A nanobody against a bacterial Lar-family restriction alleviation protein

A phenylalanine on a β-strand lies amid the modelled binding site of this target, a bacterial restriction alleviation protein of the Lar family. Around it are other nonpolar side chains, a histidine, a cluster of glutamates and an arginine near the amino terminus.

The target sequence is: MKRELLWYKICPFCNQGRLFIFKNLDANKLYLHCEECERGYYDPSQISVENSFLTLQEDFEAVAATSADIKEYGWGELEINA

The starting nanobody is: DVQLVESGGGLVQPGGSLRLSCVASGFTFDYKTMGWVRQAPGKGLEWVSEIFLRKAILYADSVKGRFAISRDNAKNTLYLQMNRLKPEDTAVYYCARGEGTDDEYDYAGQGTQVTVSS

Predicted complex (target, then binder):
Amino acid sequence: MKRELLWYKICPFCNQGRLFIFKNLDANKLYLHCEECERGYYDPSQISVENSFLTLQEDFEAVAATSADIKEYGWGELEINA
Amino acid sequence: DVQLVESGGGLVQPGGSLRLSCVASGFTFDYKTMGWVRQAPGKGLEWVSEIFLRKAILYADSVKGRFAISRDNAKNTLYLQMNRLKPEDTAVYYCARGEGTDDEYDYAGQGTQVTVSS
């Protein structure tokens, strides 16, 4: 099984965690997921505490996004890290 | 030193349940992808389930809907709740640690035996 652990920026809430790109399977949307505090951010152009949500307090299934997801959902122009 | 210690296996009748535990030490548990693999007698390793952080969870088709992976980061412990067990689930179950974009686990424990039989 191949894992793609793709991330974008550092979480503005905790200032420590990488924001991994996840796919919300229920909403069929990508979001950024902090590896430290697990806060989420749906809009990669507006990563702020005010635009965050608590992923563990919402009832949805998610997986780490793949390179194919990045292209499909229109995130391909971001400077994504691996 | 990295250590993974599995427990909770045993003998159970078909339809029964078991909860496996894996206590981790020697690394920062919270950030690691963790998984379960199993090996039936005379067979190769079979991937069962994987969890990244607490939200990204995957299952093999053969166990989906019956098994539930979870983690308690405060206790450095990975869990596998196994419900509606079948004789085909008989195997040694190994807790495993993954890293990065590799498709391999870099550490595994000694395993815990699960036997599903009448």
């Amino acid at each position: 099984m191949k894992r793609e652990l793709l991330w974008y920026k550092i979480c503005p809430f905790c200032n420590q965690g990488r924001l991994f790109i996840f796919k919300n399977l229920d909403a069929n949307k990508l979001y950024l997921h902090c590896e430290e505090c697990e806060r989420g951010y749906y809009d990669p152009s507006q990563i702020s505490v005010e635009n965050s949500f608590l992923t563990l307090q919402e009832d949805f299934e998610a997986v780490a996004a793949t390179s194919a997801d990045i292209k499909e959902y229109g995130w391909g122009e971001l400077e994504i890290n691996a | 030193d990295v250590q993974l210690v599995e427990s909770g296996g045993g003998l159970v009748q078909p339809g029964g349940s078991l909860r496996l535990s894996c206590v981790a030490s020697g690394f920062t548990f919270d950030y690691k992808t963790m998984g379960w693999v199993r090996q039936a007698p005379g067979k190769g390793l079979e991937w069962v389930s994987e969890i990244f952080l607490r939200k990204a969870i995957l299952y093999a088709d053969s166990v989906k809907g019956r098994f539930a992976i979870s983690r308690d980061n405060a206790k450095n412990t990975l869990y596998l709740q196994m419900n509606r067990l079948k004789p085909e689930d008989t195997a040694v179950y190994y807790c495993a640690r993954g890293e990065g974009t590799d498709d391999e686990y870099d550490y595994a424990g000694q395993g815990t035996q699960v036997t599903v039989s009448s």

All structures and binding effects described here are computed, not measured, and may be mistaken. Residues are numbered sequentially along each chain, without an antibody scheme. Every change is made in the binder, and each variant is compared with the parent sequence, the best design up to that point.

The first variant, F52Y+R54H, alters CDR2. Phe52 rests against target Leu5, Phe20 and Phe22, while Arg54 forms a salt bridge with target Glu38 and touches Leu56. The pair is predicted to be severely damaging, and no reliable bound arrangement emerges. A hydroxyl in a nonpolar patch or the loss of the long cation could be responsible.

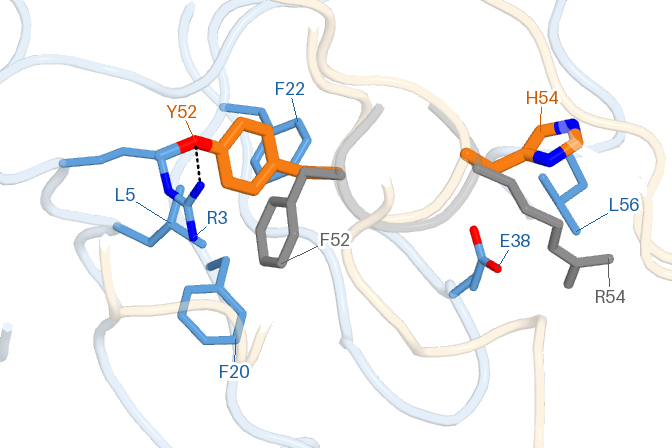
F52Y+R54H near target Leu5, Phe20, Phe22 and Glu38, with old side chains gray, new ones orange and target residues blue. These views use one predicted model apiece and draw its polar contacts as dashes; the text counts only contacts that most of the models share.

R54Y replaces only the arginine that pairs with target Glu38. This too is predicted to be severely damaging, leaving the binder without a dependable placement. Neither tyrosine nor histidine offers arginine's reach and full positive charge, which probably suit this acidic edge of the site.

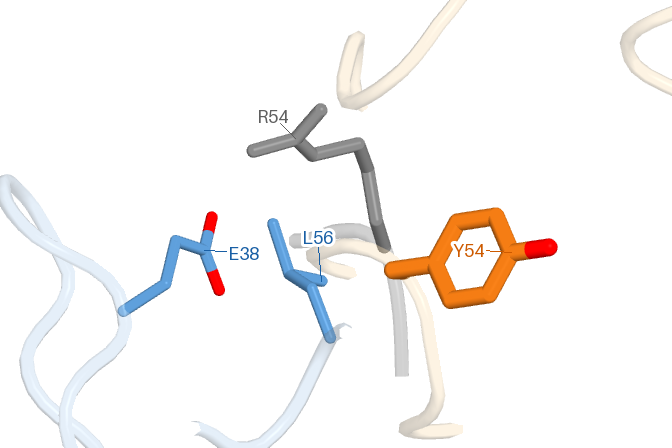
R54Y beside target Glu38 and Leu56.

F29S removes a CDR1 ring that has no steady contact with the target. The change is predicted to be advantageous and enters the parent sequence. The binder shifts: its Lys32 gains a hydrogen bond to the backbone of target Glu35, and its Leu53 reaches target Phe20 and His33, while binder Tyr31 and Thr33 let go of target Glu36 and Arg3, respectively. Ser29 makes no steady contact either, so the benefit is presumably indirect, perhaps through a reshaped loop.

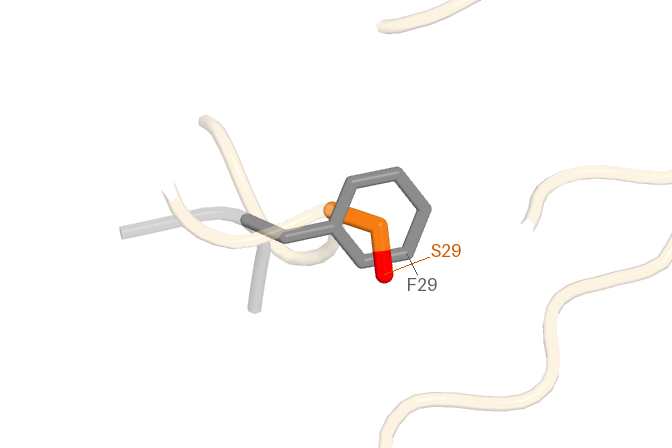
F29S, with the old binder laid onto the new pose.

L58E puts an acid in place of a CDR2 leucine that touches target Arg3, Leu5 and Ala64. It is predicted to be tolerated, without gain, and leucine stays. Of those partners Glu58 keeps only Arg3, whose opposite charge may compensate for the lost nonpolar contact.

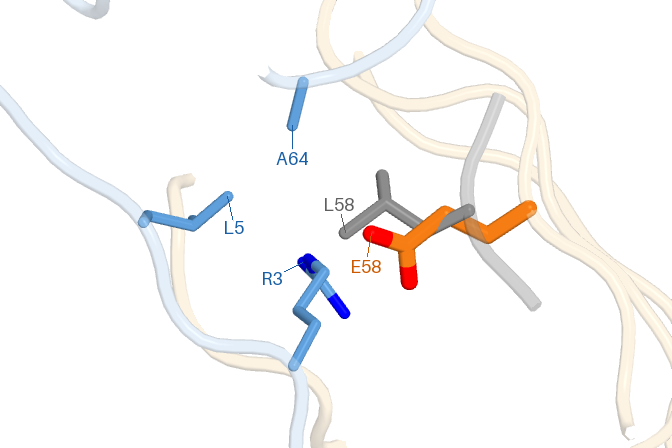
L58E with target Arg3, Leu5 and Ala64.

In CDR2, Leu53 lies among target Phe20, Phe22, His33 and Glu35, and L53I exchanges it for its isomer. The prediction is that this is severely damaging, with no trustworthy complex. Since size and hydrophobicity hardly differ, shape is the likely cause: isoleucine branches next to the backbone and may not fit the same space.

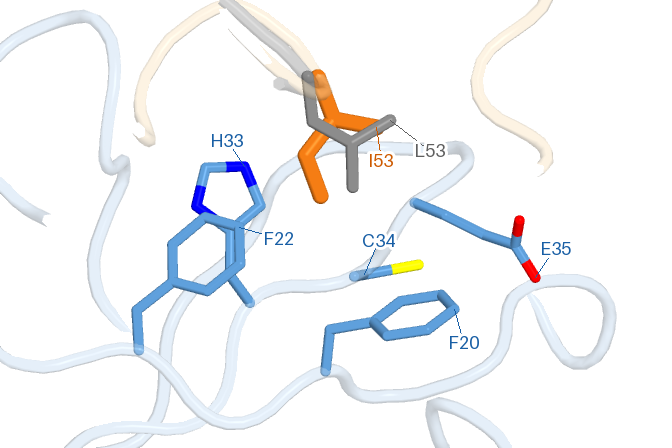
L53I among target Phe20, Phe22, His33 and Glu35.

T33I+M34E changes adjacent CDR1 residues, neither in steady contact with the target. Together they are predicted to be advantageous, and both are carried forward. Ile33 only grazes target Arg3, and Glu34 finds no lasting partner on the target. The contacts do not explain the gain, and neither change can be credited alone.

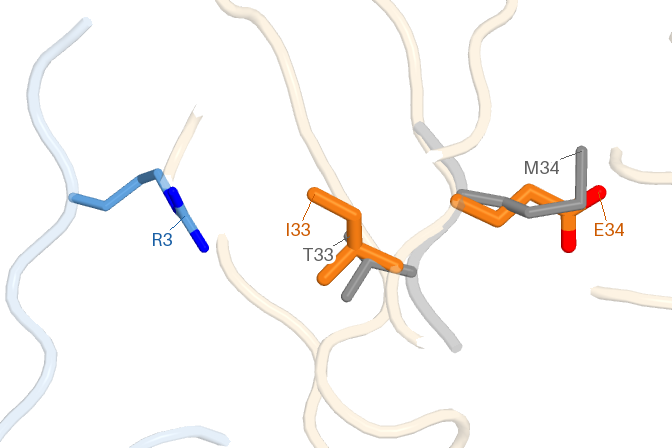
T33I+M34E with target Arg3.

I57T alters a CDR2 residue whose backbone hydrogen-bonds to the backbone of target Ala62 and Ala64. Threonine is predicted to be tolerated but is not retained. The bond to Ala62 survives, the one to Ala64 drops out, and binder Lys32 gains a salt bridge with target Glu36. Pairing between main chains probably depends little on this side chain.

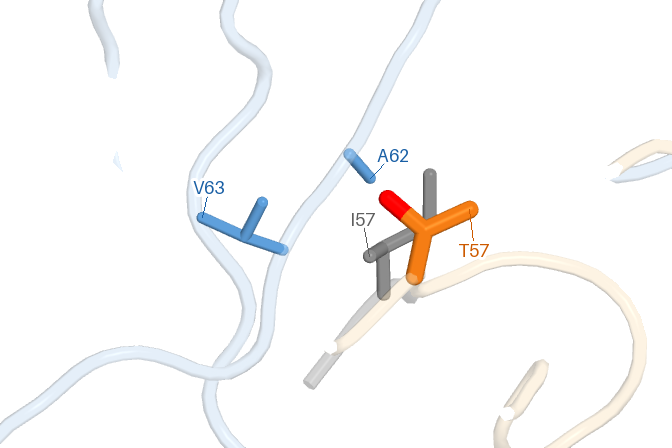
I57T beside target Ala62 and Val63.

A56V enlarges the neighbouring alanine, which sits against target Phe22 and Val63. The predicted effect is neutral, so the parent sequence stands. Val56 additionally reaches target Ala62 and Ala64, but binder Arg54 loses its salt bridge with Glu38. These effects may cancel, which also suggests that the bridge is not the whole value of the arginine.

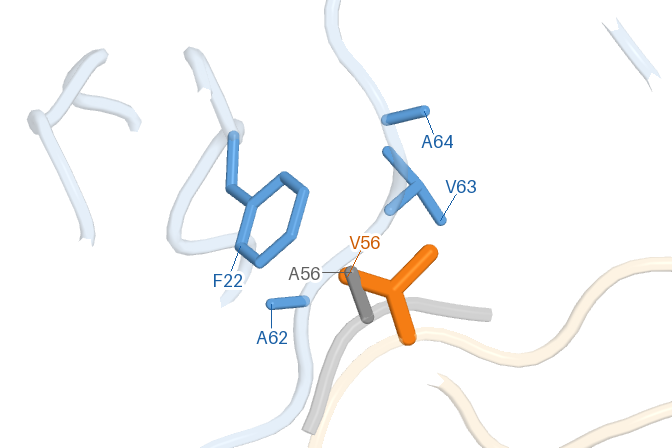
A56V with target Phe22, Ala62, Val63 and Ala64.

F52V shrinks the CDR2 side chain that covers target Leu5, Phe20 and Phe22. This is predicted to be advantageous, and valine joins the parent sequence. Val52 still meets Leu5 and Phe22, while binder Thr101 now touches target Phe20 and makes a backbone hydrogen bond to Arg3. The smaller residue plausibly lets another part of the binder settle onto the site.

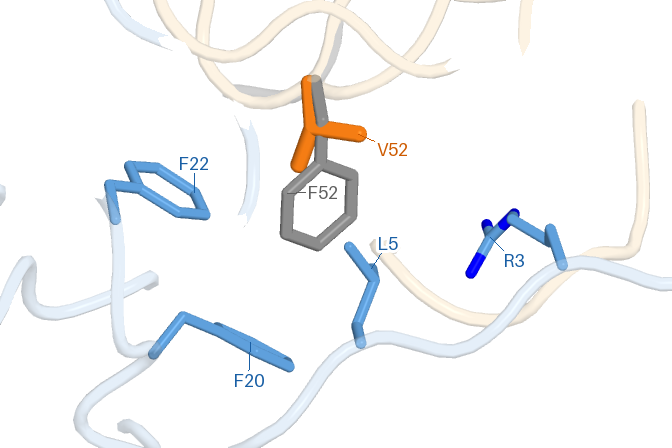
F52V with target Arg3, Leu5, Phe20 and Phe22.

A56P places proline where alanine meets target Phe22 and Val63. The variant is predicted to be severely damaging. Pro56 keeps both contacts and adds target Ala62, although binder Lys55 leaves target His33 and binder Asp103 leaves Arg3. Because valine is accommodated here, bulk is an unlikely cause; proline's constrained backbone and missing amide hydrogen are more plausible.

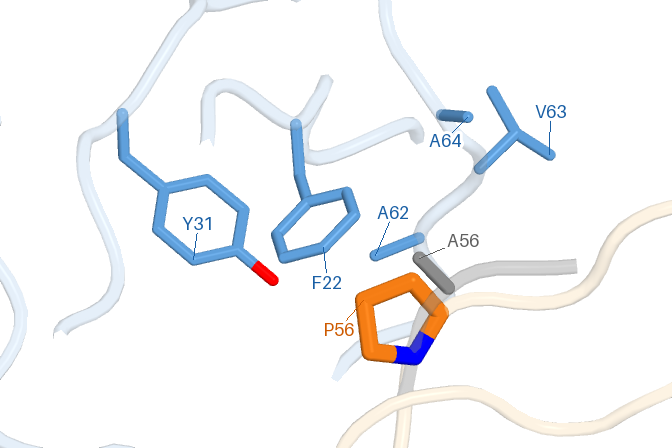
A56P near target Phe22, Tyr31, Ala62 and Val63.

I57T returns in the parent sequence that now carries Val52, where Ile57 still pairs with the backbone of target Ala62 and Ala64. Again it is predicted to be tolerated and is not kept. Both hydrogen bonds persist this time, consistent with a position that works through its main chain.

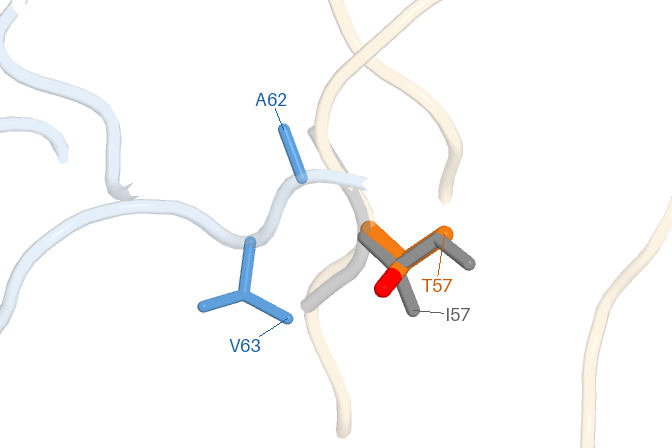
I57T alongside target Ala62 and Val63.

T101V swaps a hydroxyl for a methyl group. Binder Thr101 hydrogen-bonds to target Arg18 and Glu35, touches Phe20 and bonds to Arg3 through its backbone. The change is predicted to make little difference, and threonine remains. Val101 keeps the Arg3 and Phe20 contacts but loses the side-chain hydrogen bonds, which may be worth little more than the bonds to water they replace.

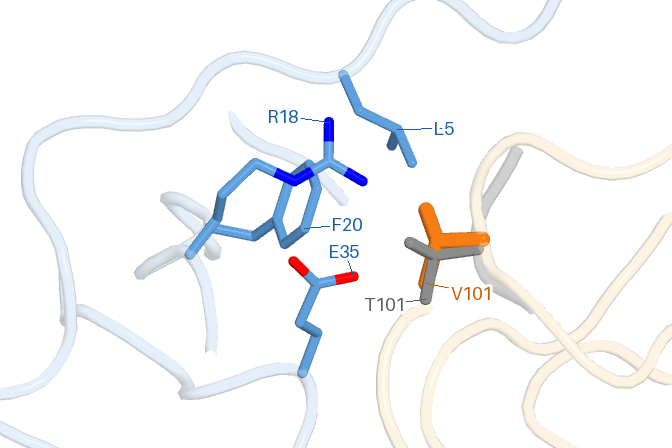
T101V with target Leu5, Arg18, Phe20 and Glu35.

L53K introduces a charge where leucine now contacts target Phe22, His33 and Glu35. It is predicted to be severely damaging, and the binder cannot be placed with confidence. Despite the nearby glutamate, lysine seems a poor substitute. Taken with the isoleucine result, this suggests a need for both the nonpolar character and the shape of leucine.

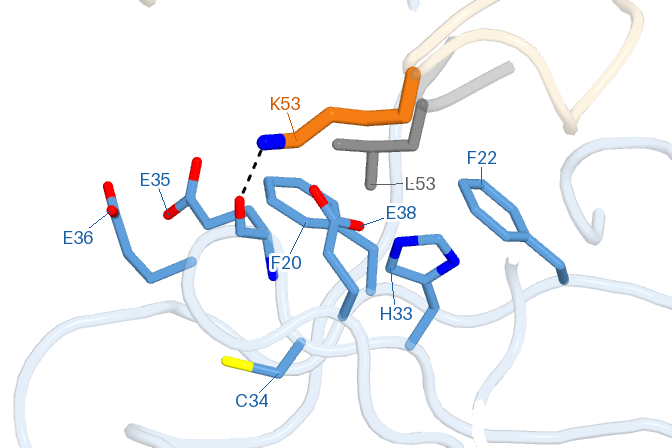
L53K among target Phe20, Phe22, His33, Glu35 and Glu38.

K55Y replaces a CDR2 lysine that runs along target His33 and Phe60 and hydrogen-bonds to the backbone of Glu58. A severely damaging effect is predicted. Yet Tyr55 keeps these partners and adds target Thr55, while binder Trp47 and Asp103 lose touch with target Met1 and Arg3, respectively. The local contacts do not explain so large a penalty, though the rigid ring may disturb the fit elsewhere.

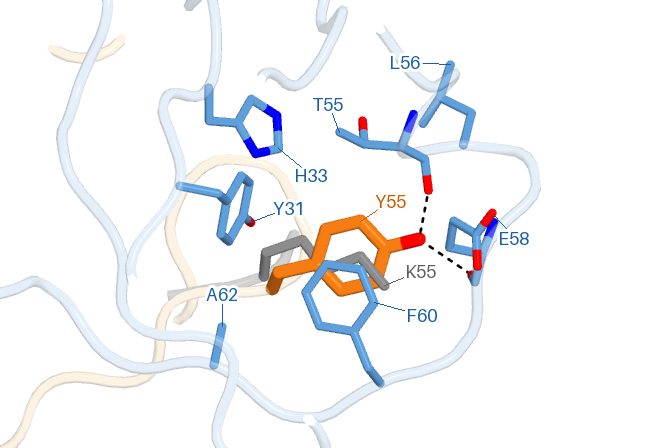
K55Y with target His33, Thr55, Glu58 and Phe60.

I57T+T101V combines changes at the residue paired with target Ala62 and Ala64 and the one contacting target Arg3, Arg18, Phe20 and Glu35. The combination is predicted to be tolerated, leaving the parent sequence unchanged. Thr57 bonds only to Ala62, and Val101 retains Arg3 and Phe20. Changes that are neutral separately appear to have no hidden benefit together.

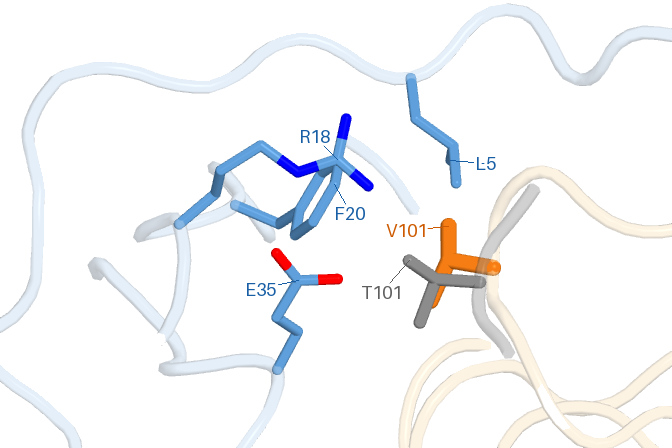
T101V near target Leu5, Arg18, Phe20 and Glu35.

D103E lengthens a binder acid that lies against target Arg3. The extra methylene is predicted to be tolerated and is not adopted. Glu103 keeps the contact, suggesting that this spot has room for either acid.

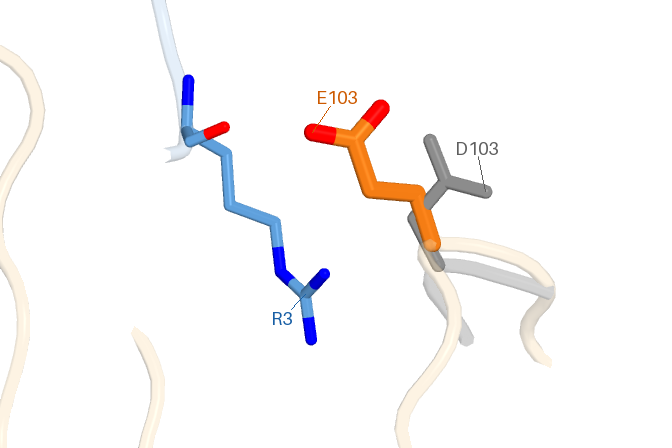
D103E beside target Arg3.

L53H+L58A replaces the leucine that meets target Phe22, His33 and Glu35 and the one that meets target Leu5 and Ala64. The pair is predicted to be damaging and is dropped. Binder His53 stays against target Phe20, Phe22 and Glu35, but Ala58 has no steady contact, and binder Val52 loses target Phe22. A more polar residue at position 53, reduced nonpolar cover at 58, or both could account for the decline.

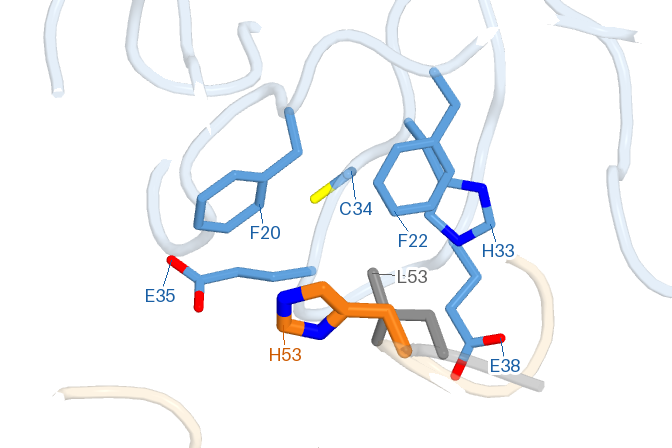
L53H among target Phe20, Phe22, His33 and Glu35.

The best design overall carries F29S+T33I+M34E+F52V. It is predicted to be a large improvement on the start, with moderate confidence in the modelled interface.

Its sequence is: DVQLVESGGGLVQPGGSLRLSCVASGFTSDYKIEGWVRQAPGKGLEWVSEIVLRKAILYADSVKGRFAISRDNAKNTLYLQMNRLKPEDTAVYYCARGEGTDDEYDYAGQGTQVTVSS

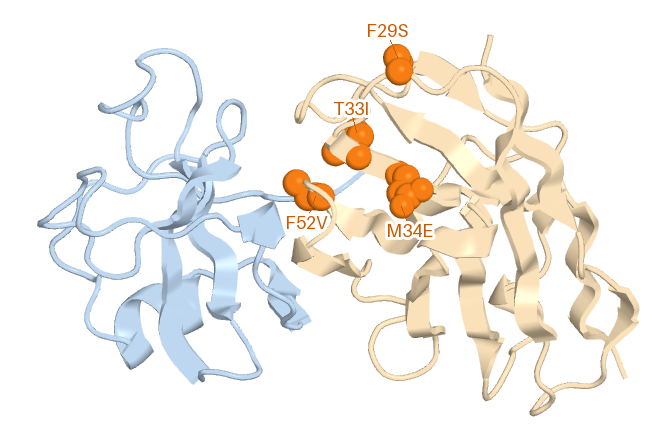
The whole final complex, with the target pale blue, the binder pale orange and side chains that differ from the start as orange spheres.

Against this target, the predictions favor a binder whose CDR2 covers the nonpolar surface around target Phe22. They favor leucine at binder position 53, valine over phenylalanine at 52, and alanine or valine at 56. The long cations Arg54 and Lys55 are best kept, facing target Glu38 and the His33 and Phe60 region, while binder position 57 pairs with a target strand through its backbone and accepts isoleucine or threonine. Binder Trp47, Glu50, Thr101 and Asp103 gather around target Arg3, with Glu50 supplying a salt bridge. There is latitude for glutamate at binder positions 58 and 103 and for valine at 101, and in CDR1 the predictions favor Ser29 and the Ile33 and Glu34 pair despite their scant direct contact. They disfavor isoleucine or lysine at 53, tyrosine at 54 or 55, proline at 56, and the combinations F52Y+R54H and L53H+L58A.